Nanobody design against a fungal TUDOR domain protein

The site posed a problem of charge and hydrogen bonding. It lay mostly on β-strands, where lysines and arginines stood among serines, threonines and a few acidic and hydrophobic residues, and a binder covering such polar groups has to replace the interactions they make with water. The target was the hypervirulence associated TUDOR domain-containing protein of the Alternaria alternata complex, possibly a single domain of it.

Target sequence: MSSQATIPEGERKKANVARDANAAERVAGFKVGDKVKMKVIESLEDGSTRTSFRTFTISTAHDNGLRWVYQLSNSEGSLHEDGARFPETELKAA

Starting nanobody sequence: QVQLQESGGGLVQAGGSLRLSCAASGSVSNIEIMGWYRQAPGKQRELVAAIDDDGDPDYANSVKGRFTISRDNAANTVYLQMNSLKPEDTAVYYCNVNVQVSDDKNKDYWGQGTQVTVSS

Backbone model:
């Protein structure tokens, strides 16, 4: 059974939940320095938008008590979406 | 480079159906996203539907439940099944192929466009 990645960008808020008994088996799918790709919506010069993949580097990995979430950096080292955290379901190995 | 061949547009009465096809040829080994966009006179081009190489689709809200995007990766071809067509679906429909050329850079290829006209 696969997890469906339906909602990505609300993960910046902390999930302050009690640690459950299965949390010790939660293994990060990515580590700092890994290259990943993610769908983004980009504006073109004519004002229209389109979906593309971008490749990022994992900058941080955090277990928020429910799932692993990641901050991503671009090739210039800047954090994507001002440091927003993204769940593994939005990421593919590059 | 990538060349796109669109087909399937035309004139149809409201409530009818059309199926668009777009075949990509040339340097097609790294096509990640294929999709359909449309532009009506006086409006900006807008997303209709896009589909990635894993088969995960995205749809504009205005077409959800009526349009279905699909993709044949072996043929590098994307399809748009358009059902329950309405006059407001009248537009030129463009195939788009997006390939990643580097970590931060993508290249778009666009078809010539095919007219879809839905009469009331």
């Amino acid at each position: 059974m696969s997890s469906q990645a339906t909602i990505p960008e609300g993960e910046r808020k902390k999930a302050n939940v009690a640690r459950d008994a299965n949390a010790a088996e939660r293994v990060a799918g990515f580590k700092v320095g890994d290259k990943v790709k993610m769908k983004v919506i980009e504006s073109l010069e004519d004002g229209s938008t389109r979906t593309s993949f971008r490749t990022f580097t994992i900058s941080t990995a955090h277990d928020n008590g429910l799932r692993w979430v990641y901050q991503l950096s671009n090739s210039e080292g800047s954090l994507h979406e001002d440091g927003a955290r993204f769940p593994e379901t939005e990421l593919k190995a590059a | 480079q990538v060349q796109l061949q669109e087909s399937g547009g035309g004139l149809v009465q409201a409530g009818g159906s059309l199926r668009l096809s777009c075949a990509a040829s040339g340097s097609v080994s790294n096509i990640e996203i294929m999709g359909w966009y449309r532009q009506a006179p006086g409006k900006q081009r807008e997303l209709v539907a896009a589909i990635d190489d894993d088969g995960d689709p995205d749809y504009a809200n205005s077409v959800k439940g009526r349009f279905t995007i699909s993709r044949d990766n072996a043929a590098n071809t994307v399809y748009l099944q358009m059902n329950s067509l309405k006059p407001e679906d009248t537009a030129v429909y463009y195939c788009n192929v997006n390939v990643q050329v580097s970590d931060d850079k993508n290249k778009d290829y666009w078809g010539q466009g095919t007219q879809v006209t839905v009469s009331s």

All structures and all shifts in binding came from computation, with nothing measured by experiment. Each round was built on and compared with the best design so far, called the reference. Residues are numbered sequentially along each chain, not by an antibody scheme, and every substitution was in the nanobody.

Round 1 made N106Q in CDR3, and the predicted effect was negative. Glutamine kept the amide and added one methylene. Neither this variant nor the starting design could be placed reliably on the target, so no contacts explained the difference, and N106 stayed.

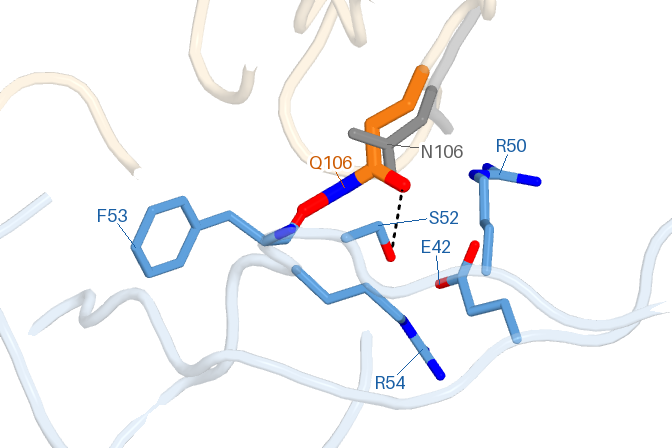
N106Q near target E42, R50, S52, F53 and R54, with the old side chain gray, the new one orange and target residues blue. Each close-up shows one of several predicted models, with close polar atoms joined by dashes; the description keeps to bonds found in a majority of the models.

Round 2 tried V99I/K105Q in CDR3 and came out ahead in the prediction, becoming the reference. The nanobody now had a credible position on the target, although neither I99 nor Q105 made a persistent contact. Removing a positive charge may have eased the approach to a basic surface, or isoleucine may have steadied the loop, but the two were not tested separately.

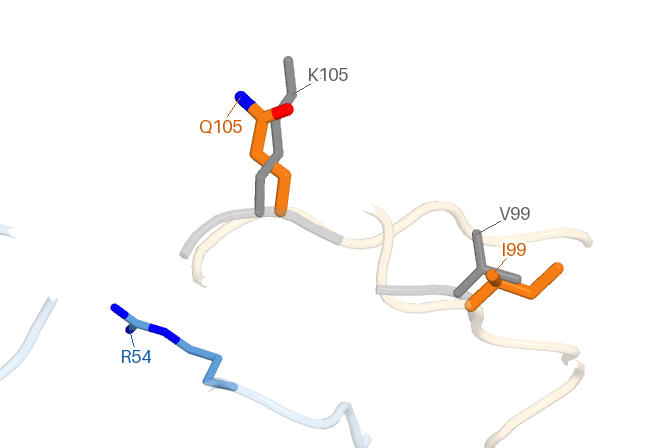
V99I and K105Q with target R54.

Round 3, D58E/D108E, gave a much poorer predicted binder. In the reference, D58 in CDR2 formed a salt bridge with target K39, while D108 in CDR3 lay against target R50 and paired with its charge. The variant had no dependable binding mode. Since both charges were preserved, side-chain length probably mattered at one or both positions.

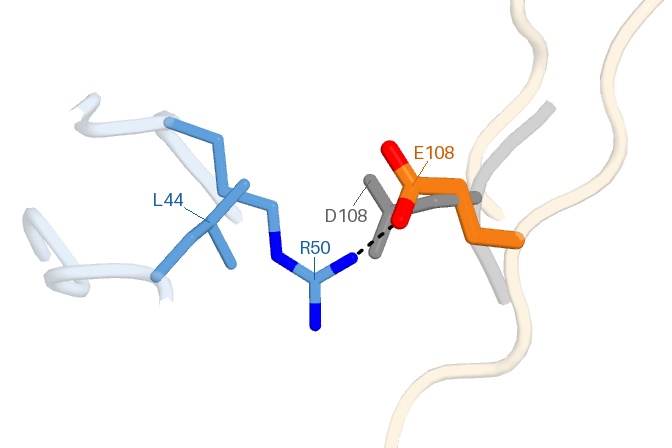
D108E beside target L44 and R50.

In round 4, D104T/N106D fell far behind in the prediction. Binder D104 had made a salt bridge to target R54 and a hydrogen bond to target S75, and binder N106 had rested on target S52 while hydrogen bonding to the backbone of target F53. The modelled complex became uncertain even though net charge was unchanged, suggesting that the placement of polar groups along CDR3 mattered.

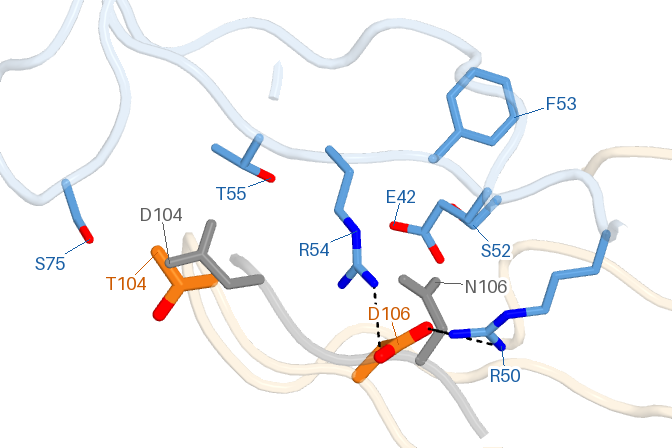
D104T and N106D among target residues including S52, F53, R54 and S75.

Round 5 introduced Q100Y in CDR3, with a negative predicted effect. The glutamine had packed against target F53 and hydrogen bonded to target T55. Tyrosine can in principle do both, but the variant found no reliable placement, perhaps because a rigid ring could not put its polar group where the amide had been.

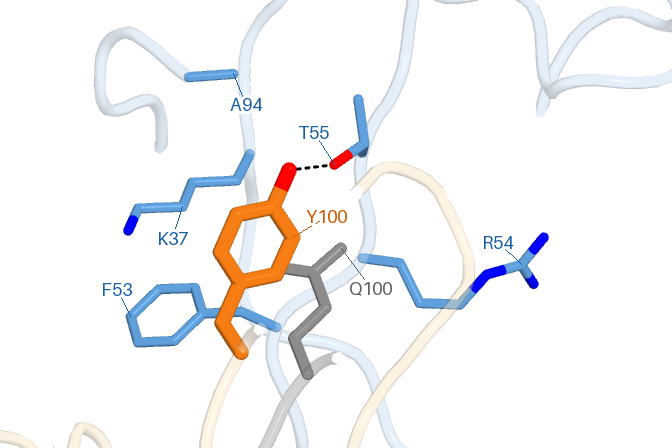
Q100Y with target K37, F53, R54, T55 and A94.

Round 6 combined E32T/D104N, and the predicted effect was strongly negative. E32 in CDR1 had paired with target K37 and leaned on target F53, while binder D104 had engaged target R54 and S75. No convincing complex emerged. Removing acids that faced basic residues was a plausible cause, though the share of each substitution was unknown.

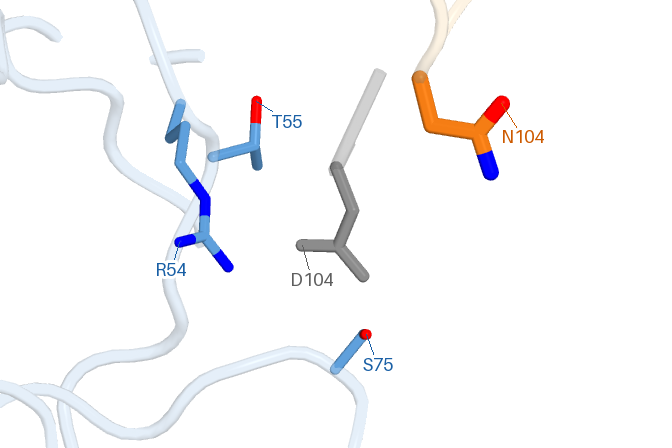
D104N laid onto the earlier design's pose, near target R54, T55 and S75.

Round 7 placed N98P in CDR3 and produced a far better predicted binder. The asparagine had packed against target S52, and proline reached both S52 and target R50. Elsewhere, binder E32 gained packing against target K37, while binder I33 and N106 lost theirs against S52 and binder Q100 lost its packing against target F53. This mixed exchange hardly explained so large a gain. Proline restricts the backbone, so it may also have held CDR3 in a shape suited to the target strand. The new reference carried N98P/V99I/K105Q.

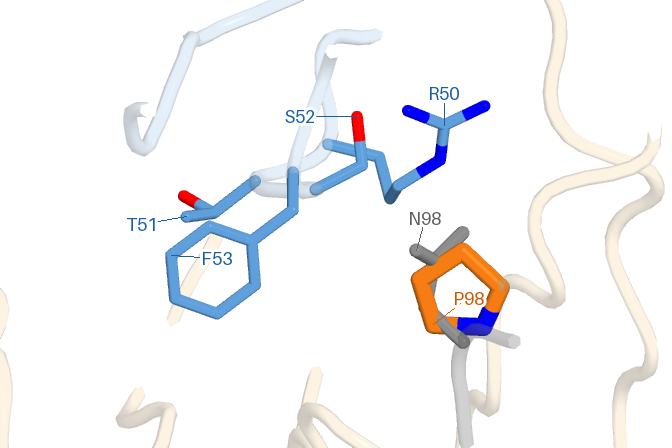
N98P alongside target R50, T51, S52 and F53.

Round 8, D58G, came out far behind in the prediction. The salt bridge to target K39 disappeared, and glycine made no lasting contact in its place. As a lone substitution, this showed that position 58 mattered in its own right, most likely through that charge pair, although glycine could also have loosened CDR2.

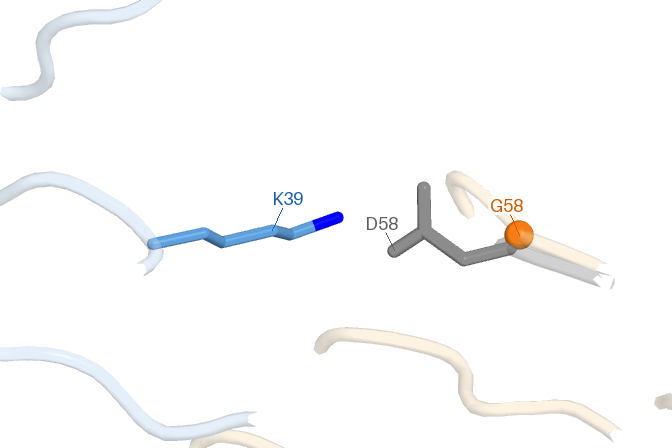
D58G with target K39.

Round 9 tested N96W/N106F in CDR3, which yielded a much poorer predicted binder. Binder N96 had only grazed target R50 and T51, and binder N106 had hydrogen bonded to the backbone of target F53. With both amides replaced by aromatic rings, the nanobody had no settled position. Crowding, the loss of hydrogen bonding at 106, or both could have been responsible.

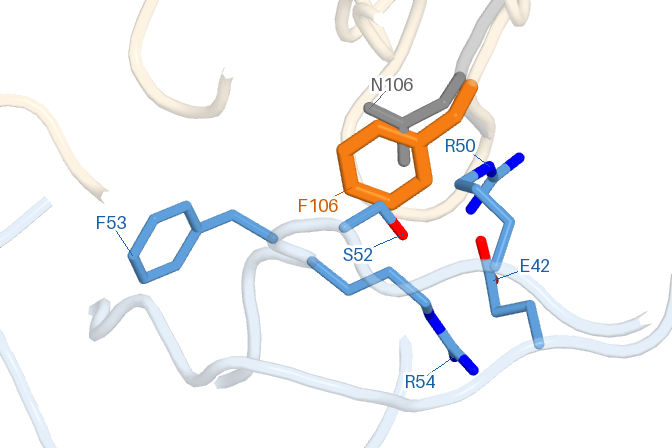
N106F superimposed on the earlier design's pose, with target E42, R50, S52, F53 and R54.

For D54P/D103F in round 10, the predicted effect was large and negative. D54 in CDR2 had formed a salt bridge with target K92. D103 in CDR3 had paired with target K35 and lain against target T55, with which it shared a backbone-to-backbone hydrogen bond. The variant could not be docked with confidence, and lost charge could not be distinguished from altered loop shape as the cause.

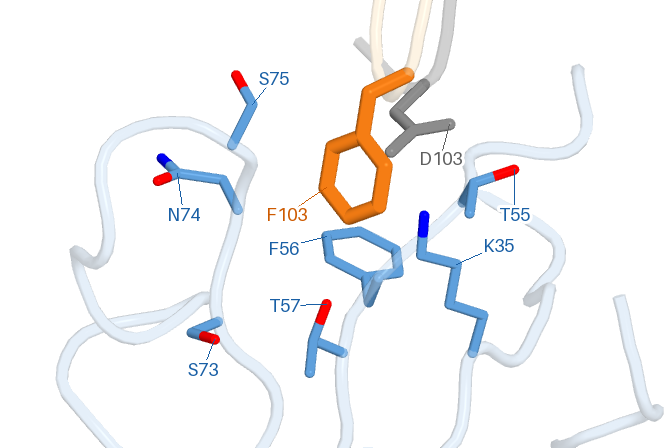
D103F among target residues including K35, T55, N74 and S75.

Round 11 made N106D alone, which left the design far behind in the prediction. The asparagine's hydrogen bond to the backbone of target F53 gave way to an ill-defined complex. Aspartate has nearly the same shape but cannot donate a side-chain hydrogen bond, so the missing donor or the added charge probably did the damage. This substitution might also have been enough to explain round 4, though the reference had since changed.

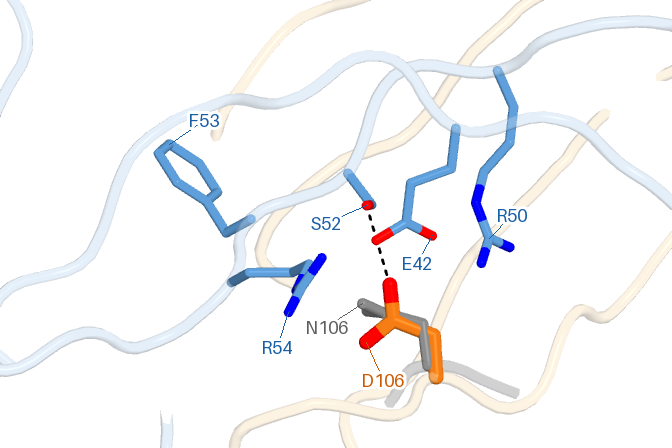
N106D near target E42, R50, S52, F53 and R54.

Round 12, V28I/D52S, came out about level in the prediction. Position 28 in CDR1 had no stable contact with either side chain. D52 in CDR2 had packed against target K39 and F53 and formed salt bridges with target K39 and K92, whereas serine kept only the F53 contact. Meanwhile, binder D56 gained a salt bridge to K39 and binder D104 a hydrogen bond to the backbone of target S75, which may have compensated. Neither substitution was carried forward.

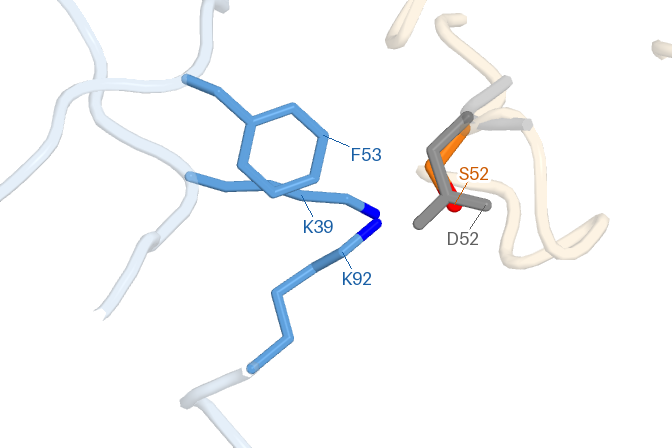
D52S with target K39, F53 and K92.

Round 13 paired D58W/Q100K, and the result was a far poorer predicted binder. Binder D58 had supplied an acid for target K39. Binder Q100, in this reference, lay against target R54 and hydrogen bonded to target T55 and the F53 backbone. The variant lacked a trustworthy placement, plausibly because it both removed a negative charge and brought a positive one toward a basic surface.

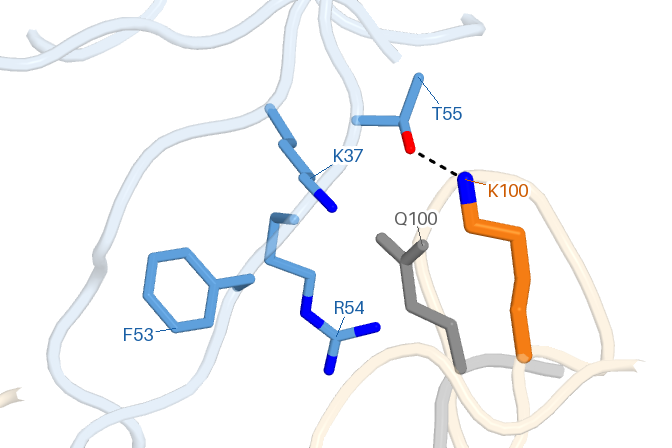
Q100K beside target K37, F53, R54 and T55.

In round 14, Q100W had a strongly negative predicted effect. No clear binding mode replaced the glutamine's contacts with target F53, R54 and T55. Together with the tyrosine result, and consistent with the lysine-containing pair, this suggested that the position suited a slender, neutral side chain able to both donate and accept hydrogen bonds.

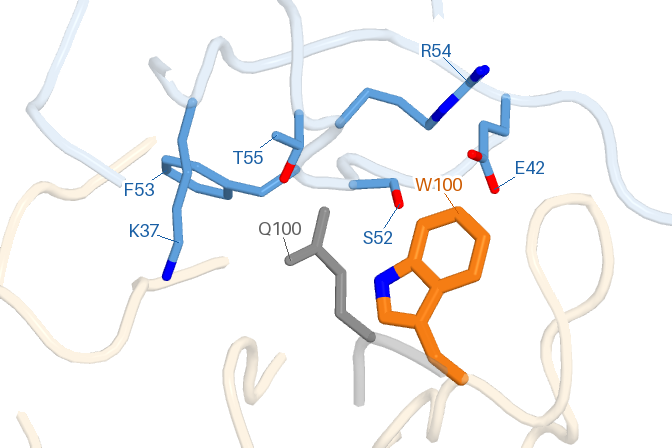
Q100W among target residues including K37, F53, R54 and T55.

Round 15 took N96W by itself and gave a much poorer predicted binder. Although the asparagine only brushed target R50 and T51, tryptophan left the complex unresolved. Light contact evidently did not guarantee spare room: the indole may have crowded the interface or disturbed the base of CDR3. The loss in round 9 therefore could not be pinned on N106F.

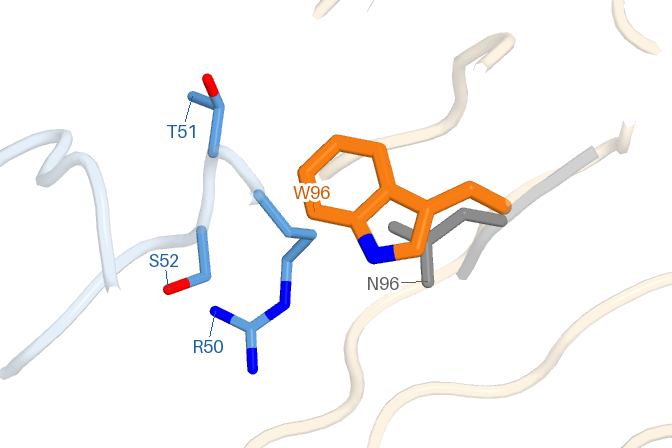
N96W overlaid on the earlier design's pose, with target R50, T51 and S52.

Round 16 used D58W/D108A and finished far behind in the prediction. The substitutions removed the acids that had paired with target K39 and R50, and no reliable arrangement remained. Given the D58G result, losing D58 might have sufficed, so the separate value of D108 stayed uncertain.

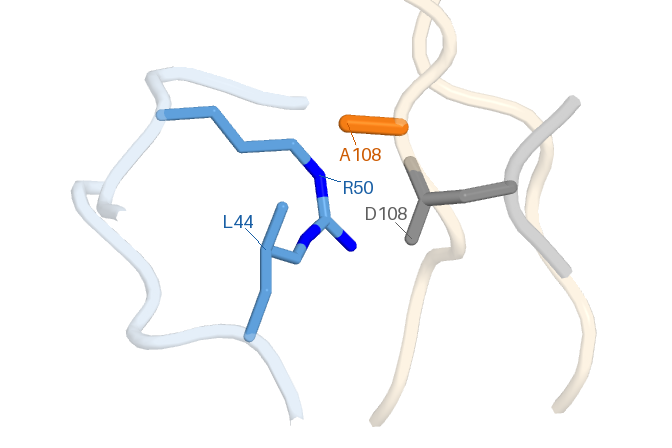
D108A next to target L44 and R50.

The best design overall was the reference from round 7, N98P/V99I/K105Q. It was a far better predicted binder than the starting nanobody, with an interface modelled at moderate confidence.

Final sequence: QVQLQESGGGLVQAGGSLRLSCAASGSVSNIEIMGWYRQAPGKQRELVAAIDDDGDPDYANSVKGRFTISRDNAANTVYLQMNSLKPEDTAVYYCNVPIQVSDDQNKDYWGQGTQVTVSS

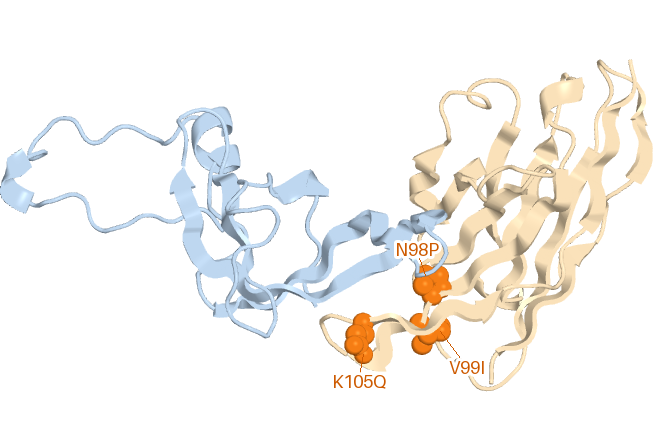
The final complex, with the target pale blue, the nanobody pale orange and side chains that differ from the start as orange spheres.

The predictions favored a binder that met the target's basic residues with well-placed acids. Binder E32 paired with target K37, D52 and D58 with target K39, D52 through D54 with target K92, D103 with target K35, D104 with target R54, and D108 with target R50. The evidence was clearest for D58, while D52 appeared replaceable by serine. D53 was never varied, and the others changed only alongside a second substitution.

Along the target strand from R50 to T55, the predictions favored proline at binder position 98 and the original neutral amides at 96, 100 and 106, with I99/Q105 helping as a pair without steady contact. Untested support came from binder I33 against target K39, T51 and F53, framework Y37 at target R50 and T51, and framework R45 paired with target D46. The changes to avoid, by these predictions, were large aromatics at 96 or 100, an acid or a longer amide at 106, and loss of the aspartate at 58.